A patch of aromatic and aliphatic side chains bordered by charges poses a double problem: a binder must cover the greasy surface while accommodating its polar rim. Here the patch belongs to a Chloroflexota protein annotated as proteasome lid subunit RPN8/RPN11, with a JAMM metalloenzyme motif, and the binder is a nanobody. All structures and outcomes below are computed, and none was measured.

Target: MDNSRKCIRGEPVLTLPQSYFDQMIAHSLGEDPNECCGIIAGKDDEATQLYRITNVDKSPYRYSMEPKEFFQAYREIEDKGWQIMVLYHSHTHTEARPSDTDIRLATGPDGGSTWPGTFYVVVSLADKGKPSVRAFTIEDEVVDEHELVVI

Starting nanobody: QVQLVESGGGLVQAGGSLRLSCAASERDIIIYNMGWFRQAPGKEREFVAAIIAVRGRTDYADSVKGRFTISRDNNKNTISLQMNSLKPEDTAVYYCAAVGPFRDLRDPDDYDHWGQGTQVTVSS

Structure prediction before any mutation:
Amino acid sequence: MDNSRKCIRGEPVLTLPQSYFDQMIAHSLGEDPNECCGIIAGKDDEATQLYRITNVDKSPYRYSMEPKEFFQAYREIEDKGWQIMVLYHSHTHTEARPSDTDIRLATGPDGGSTWPGTFYVVVSLADKGKPSVRAFTIEDEVVDEHELVVI
Amino acid sequence: QVQLVESGGGLVQAGGSLRLSCAASERDIIIYNMGWFRQAPGKEREFVAAIIAVRGRTDYADSVKGRFTISRDNNKNTISLQMNSLKPEDTAVYYCAAVGPFRDLRDPDDYDHWGQGTQVTVSS
């Protein structure tokens, strides 16, 4: 890992276009009081497309991505030579950090990450006038926060 | 709505092998996390093995690791559990289960769809 002039919290840094950053927030506010979820695809550390995914739980306290929508997004991402760069969801009342459940579910069946190299982004609507957005990686149940840079 | 049907159970001698299959009603089982659970009489349903949606990574209970192999055949729309080196302790009803992404694969309460089960009996 090269840590010369990068973020002190951890590497790598997540860089998102302002448009996708705004779309995550808009999606989160639009689904409030339920949690929302979605995907941002990327290639070579550049975001390529945002996918809003239906939360089948329809709950202010948890989410589960609709399986057919998730698969359709994943297939398109694979066909275009992209990868899942961000998995995002909102917290309707709590801070922008993964819950214990989020951490457990990000840990793969064999103990590694379910989606290696993916940023887990949480949008907090605890202050709906001033949403908070934070980015994390989760490996073996270890959560590291990363700098999110909007461009 | 996914419907799941297990097959391949039966009576086998200790040290033997069996292959269980689980057929799904939906064509694209790749979109589901799939698991095998088992329940012996008087015991709680326990995790055996799982395969995650799309990427196909696998997880196993410690008691079966190295002996059992879960696999997915997208063309046949099935998952399978190859069970080798069977022991009397493996005797149980085996259930296939499915759920969408972002669920705890080891927790039976997290699965939304279940088969009816197939009996596996391992004699000494």

Numbering is sequential along each chain, with no antibody scheme. Each step mutates the nanobody and is compared with the baseline, the best design so far.

## Step 1: Tyr32 and Phe102

Asparagine goes in place of Tyr32, which rests on target Pro67, and glycine in place of Phe102, which nestles among target Tyr63, Met65, Phe70, Leu87 and Trp115. The calculation disfavors the pair. No reliable pose emerges, plausibly because two aromatic contacts are gone.

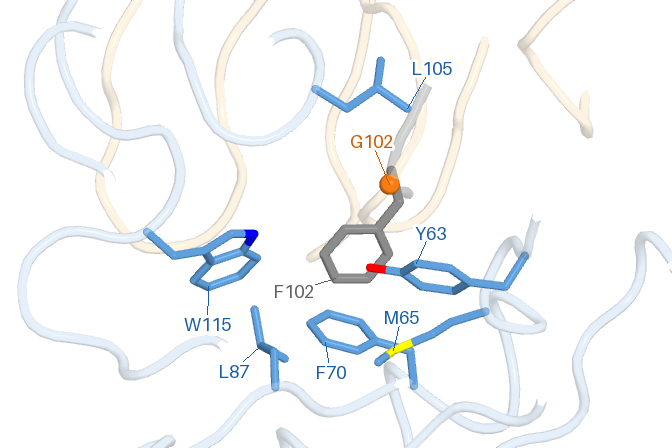
Glycine in place of Phe102, near target Met65, Phe70 and Trp115, with the old residue gray, the new orange and the target blue. These views use one predicted model apiece and draw its polar contacts as dashes; the text follows the consensus of the predictions, so the two can differ.

## Step 2: Thr58 and Asp59

This step puts valine in place of Thr58, which grazes target Pro109 and Asp110, and threonine in place of Asp59, which lies on that proline near the like-charged Asp110. The rank is essentially unchanged, and the baseline stays. Thr59 keeps the proline contact, so the charge repulsion it removes may matter little.

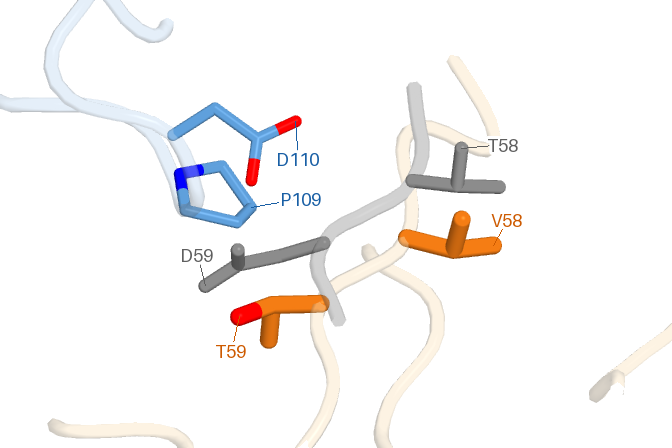
Valine in place of Thr58 and threonine in place of Asp59, beside target Pro109 and Asp110.

## Step 3: Thr58 and Pro101

Alanine in place of the peripheral Thr58 accompanies arginine in place of Pro101, which touches target Pro67 and Phe70 and hydrogen-bonds through its backbone to target Ser64. The variant ranks lower. Its placement is uncertain; a long, charged chain may suit this spot less than a compact ring.

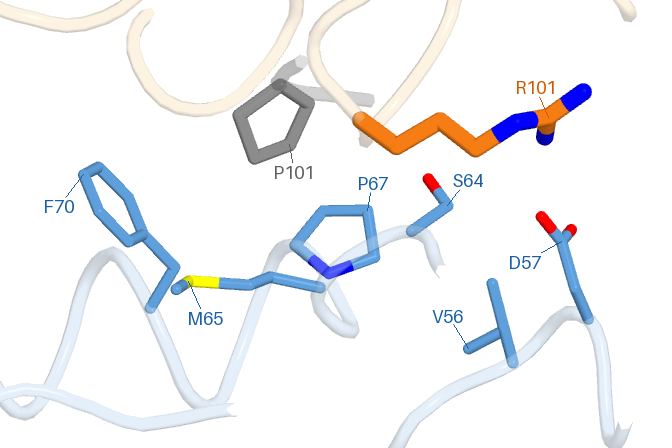
Arginine in place of Pro101, overlaid on the baseline pose near target Ser64, Pro67 and Phe70.

## Step 4: Phe102 and Asp104

Methionine is tried in place of Phe102, in the hydrophobic cluster, with isoleucine in place of Asp104, which forms a salt bridge with target Arg104. Predicted affinity decreases. The complex cannot be modelled confidently, and losing either the ring or the charge could be responsible.

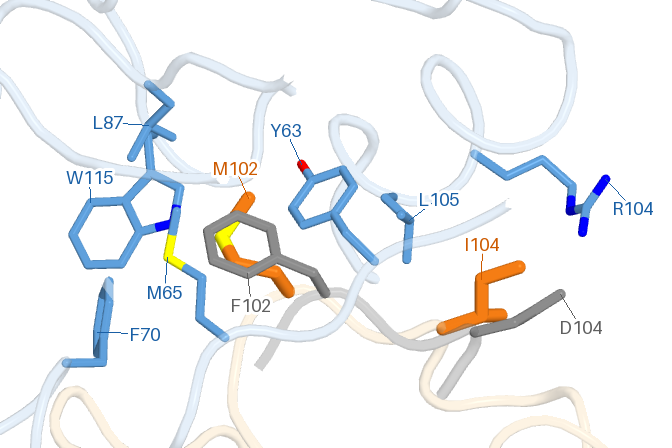
Methionine in place of Phe102 and isoleucine in place of Asp104, near target Phe70, Arg104 and Trp115.

## Step 5: Gly100 and Phe102

Phenylalanine in place of Gly100, which skims target Pro67, joins tyrosine in place of Phe102 at the cluster. This design underperforms in silico, with no dependable pose. Added bulk may crowd the CDR3 loop, or the hydroxyl may be costly to bury.

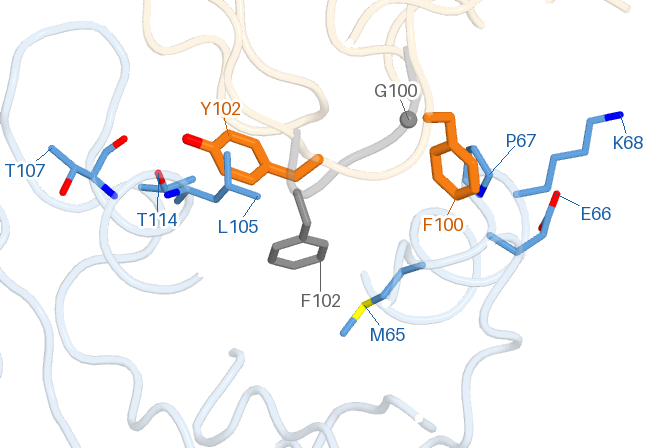
Phenylalanine in place of Gly100 and tyrosine in place of Phe102, overlaid on the baseline pose near target Met65, Pro67 and Thr114.

## Step 6: Arg55 and Phe102

Tyrosine goes in place of Arg55, which hydrogen-bonds to the target's Thr114 backbone and leans on its Trp115, and serine in place of Phe102, which also meets that tryptophan. The pair ranks lower. No trustworthy pose results; a small polar serine probably cannot fill the ring's space.

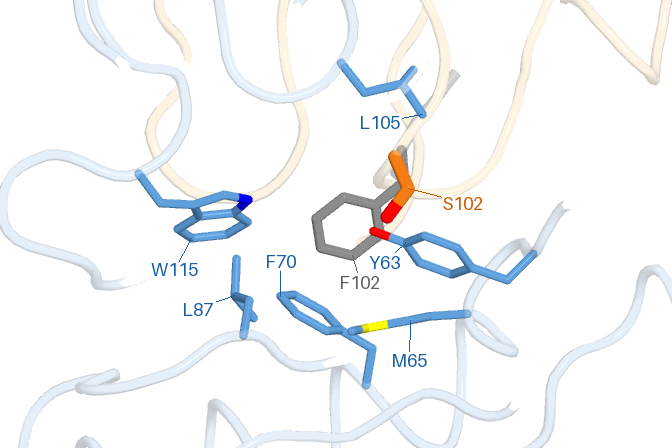
Serine in place of Phe102, among target Met65, Phe70, Leu87 and Trp115.

## Step 7: Ile31 and Leu105

Proline enters in place of Ile31, which contacts target Pro67, Lys68 and Phe71, and phenylalanine in place of Leu105, which brushes target Pro109. The calculation favors this design, and it becomes the baseline.

Pro31 retains target Pro67 and Phe71, while Phe105 remains marginal. Binder Val54 gains target Phe70, and binder Arg57 loses a hydrogen bond to the target's Ser113 backbone. Proline may stiffen CDR1 usefully, though neither mutation is tested alone.

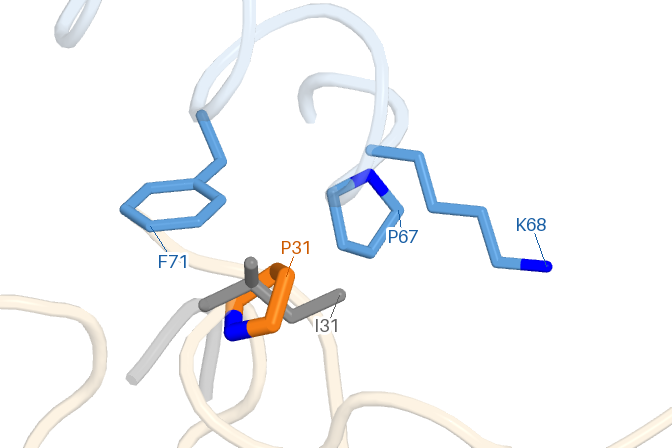
Proline in place of Ile31, facing target Pro67, Lys68 and Phe71.

## Step 8: Phe102 and Asp104

Asparagine goes in place of both Phe102, now against target Met65, Phe70, Leu87 and Trp115, and Asp104, the partner of target Arg104. Predicted affinity decreases. Asn102 reaches only target Tyr63 and Met65, and the salt bridge disappears. A new hydrogen bond from binder Arg103 to target Ser64 apparently cannot compensate.

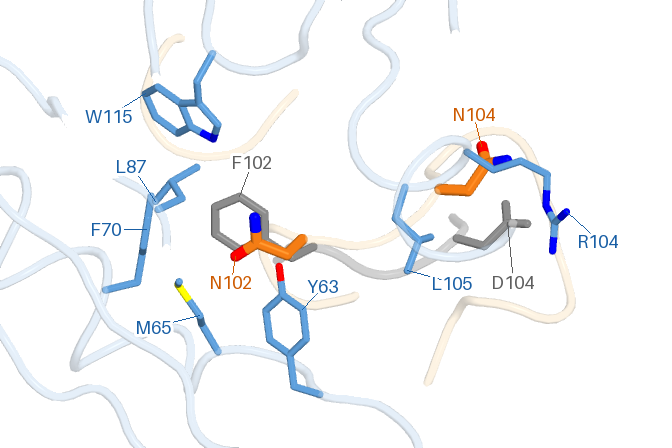
Asparagine in place of Phe102 and Asp104, near target Tyr63, Met65 and Arg104.

## Step 9: Arg27 and Val54

Glutamine in place of Arg27, which has no stable target contact, comes with isoleucine in place of Val54, which sits on target Phe70, Phe71 and Tyr74. The pair outperforms the baseline in silico and is carried forward.

Gln27 now touches target Lys68, which loses its salt bridge to binder Glu26. Ile54 meets the same rings, perhaps filling the space more snugly. Either mutation could contribute.

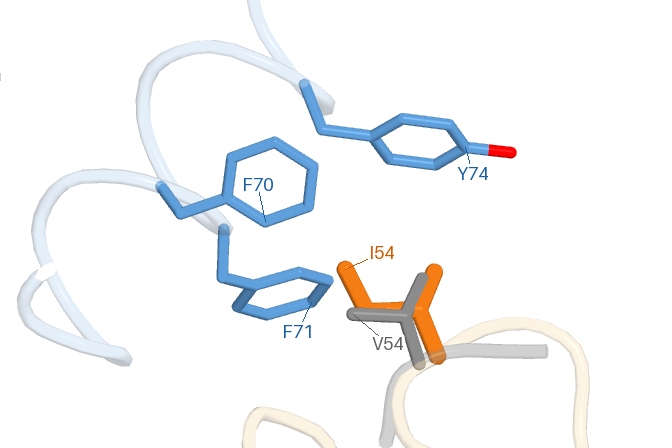
Isoleucine in place of Val54, against target Phe70, Phe71 and Tyr74.

## Step 10: Pro31 and Arg103

Isoleucine returns in place of Pro31, which contacts target Pro67 and Phe71. Tyrosine goes in place of Arg103, which pairs with the target's Asp57, touches its Ser64 and lies near its Arg62. The variant ranks far lower.

Ile31 regains target Lys68, and Tyr103 contacts target Val56, Asp57 and Ser64, exchanging the salt bridge for a hydrogen bond. These contacts do not readily explain so large a drop.

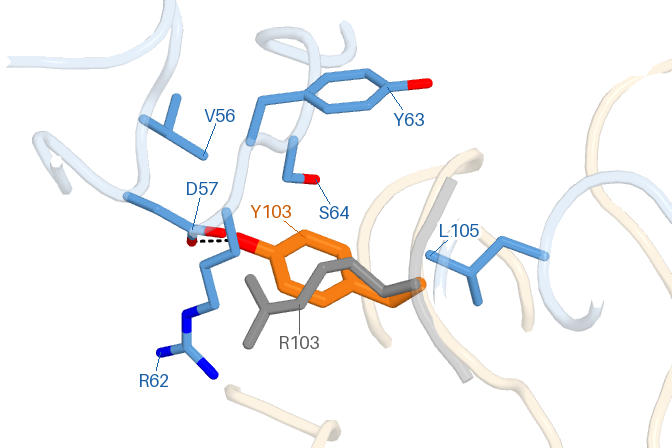
Tyrosine in place of Arg103, near target Val56, Asp57, Arg62 and Ser64.

## Step 11: Gln27 and Arg55

Arginine returns in place of Gln27, beside target Lys68, with glycine in place of Arg55, which engages target Thr114 and Trp115. Predicted affinity is about level, so the baseline stands.

Neither new residue holds a steady contact, and binder Ile52 leaves target Pro109. Binder Pro31 and Pro101 gain target Lys68 and Met65 respectively, possibly offsetting the losses.

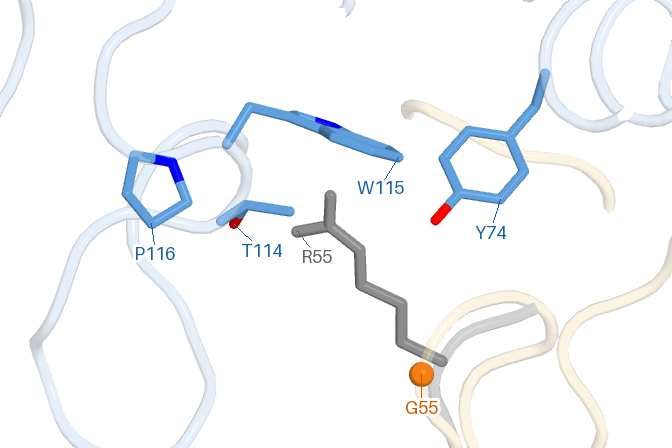
Glycine in place of Arg55, near target Tyr74, Thr114 and Trp115.

## Step 12: Ile54 and Arg55

Methionine is tried in place of Ile54, on target Phe70, Phe71 and Tyr74, and tyrosine in place of Arg55, at target Thr114 and Trp115. The combination is disfavored by the calculation.

Met54 adds target Trp115, Tyr55 lies against target Tyr74 and Trp115, and binder Arg57 takes over the backbone hydrogen bond. The broader contacts leave the result unexplained, although ordering a flexible methionine may carry a cost.

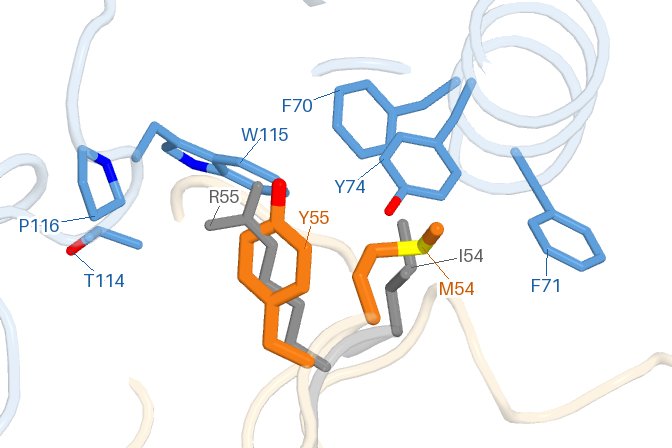
Methionine in place of Ile54 and tyrosine in place of Arg55, beside target Phe71, Tyr74 and Trp115.

## Step 13: Ile30 and Phe105

Serine goes in place of Ile30, which rests on target Phe71, and leucine returns in place of Phe105, which scarcely reaches target Pro109. Predicted affinity increases, and both mutations join the baseline.

Ser30 keeps its contact, Leu105 settles onto target Pro109, and binder Pro31 gains target Lys68. Binder Arg103 loses its salt bridge to target Asp57, which therefore seems dispensable. The smaller side chains may together let the loops seat better.

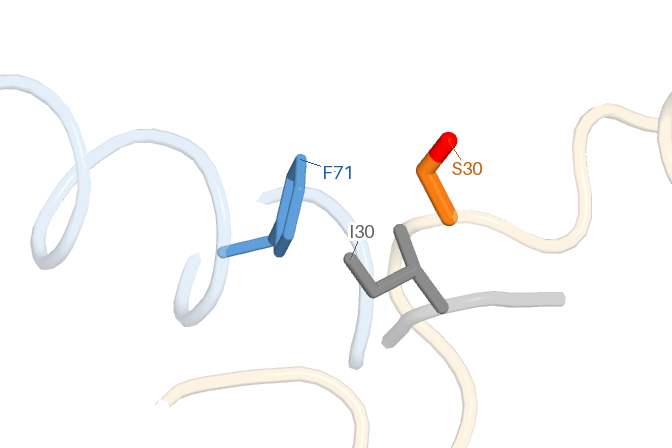
Serine in place of Ile30, next to target Phe71.

## Step 14: Asp59 and Asp104

Serine in place of Asp59, now only grazing target Pro109, accompanies glutamate in place of Asp104, which pairs with target Arg104. The design underperforms in silico.

Ser59 hydrogen-bonds to the target's Pro109 backbone and Asp110, while Glu104 keeps the salt bridge and touches target Leu105. Other polar contacts return, but binder Phe102 loses target Trp115. That disturbed packing may outweigh the gains.

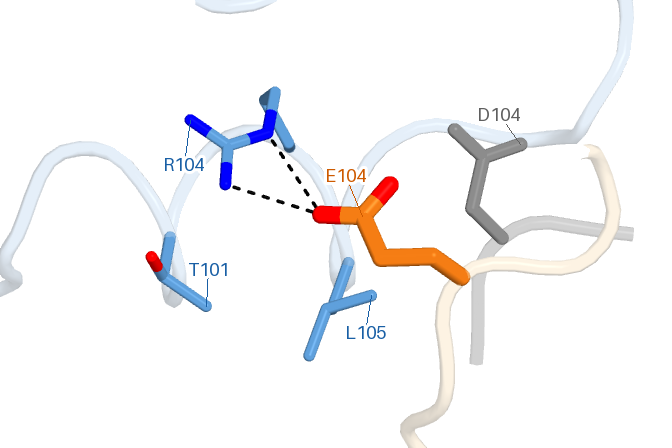
Glutamate in place of Asp104, near target Thr101, Arg104 and Leu105.

## Step 15: Arg57 and Gly100

Lysine goes in place of Arg57 and arginine in place of Gly100, residues that lightly touch target Thr114 and Pro67 respectively. The pair ranks lower.

Lys57 brushes target Asp110. Arg100 contacts target Val56, Ser64 and Pro67 and forms a salt bridge with target Asp57. These gains do not account for the outcome; the loop may need glycine's small size or backbone freedom.

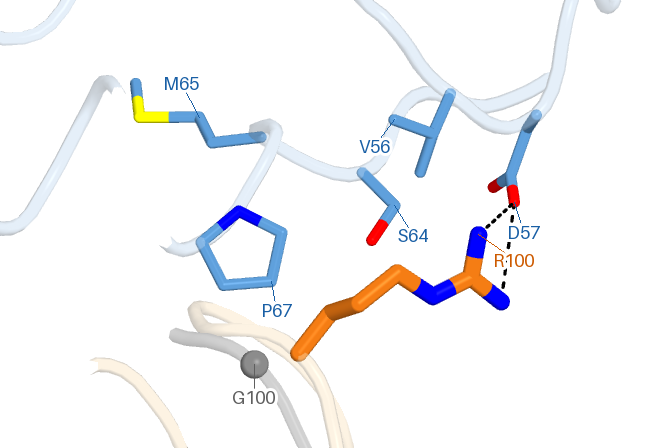
Arginine in place of Gly100, near target Val56, Asp57, Ser64 and Pro67.

## Step 16: Pro31 and Leu105

Lysine enters in place of Pro31, which lies against target Pro67, Lys68 and Phe71, and proline in place of Leu105, on target Pro109. The calculation strongly disfavors the variant and finds no convincing pose. Repulsion from target Lys68, a looser CDR1 or a distorted CDR3 could each contribute.

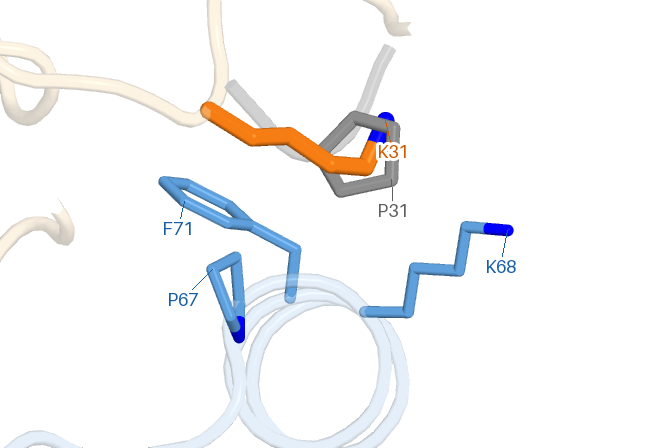
Lysine in place of Pro31, near target Pro67, Lys68 and Phe71.

## What the predictions favor

The best design comes from step 13 and ranks far above the start. It carries glutamine in place of Arg27, serine in place of Ile30, proline in place of Ile31 and isoleucine in place of Val54.

Final nanobody: QVQLVESGGGLVQAGGSLRLSCAASEQDISPYNMGWFRQAPGKEREFVAAIIAIRGRTDYADSVKGRFTISRDNNKNTISLQMNSLKPEDTAVYYCAAVGPFRDLRDPDDYDHWGQGTQVTVSS

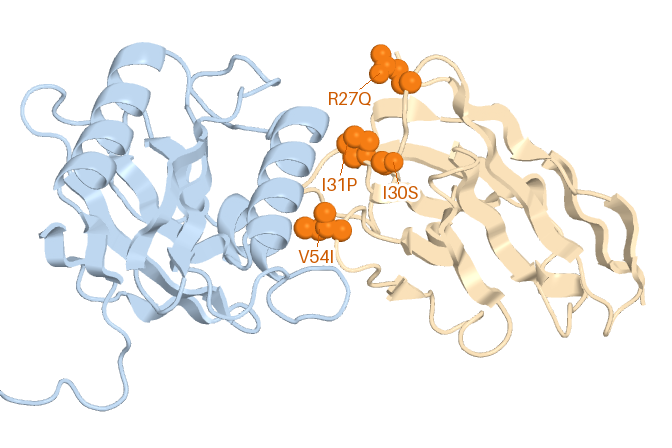
The final complex, with the target pale blue, the binder pale orange and side chains differing from the start as orange spheres.

The predictions favor a closely fitted hydrophobic center, although paired mutations leave individual credit uncertain. Binder Phe102 sits among target Met65, Phe70, Leu87 and Trp115, and every variant replacing it ranks lower. The binder's branched Ile54 covers target Phe70, Phe71, Tyr74 and Trp115, while its Pro31, Tyr32 and Pro101 gather around target Pro67.

At the rim, the favored binder offers a short acid, Asp104, to target Arg104 and a neutral hydrogen-bonding Gln27 to target Lys68. Its small Ser30 meets target Phe71, and its aliphatic Leu105 meets target Pro109. Binder positions 55, 58 and 59 appear to tolerate some change.

The calculations argue against bulky residues at binder positions 100 and 101, against replacing Pro31 or Phe102, and against adding polar contacts at the expense of the central packing.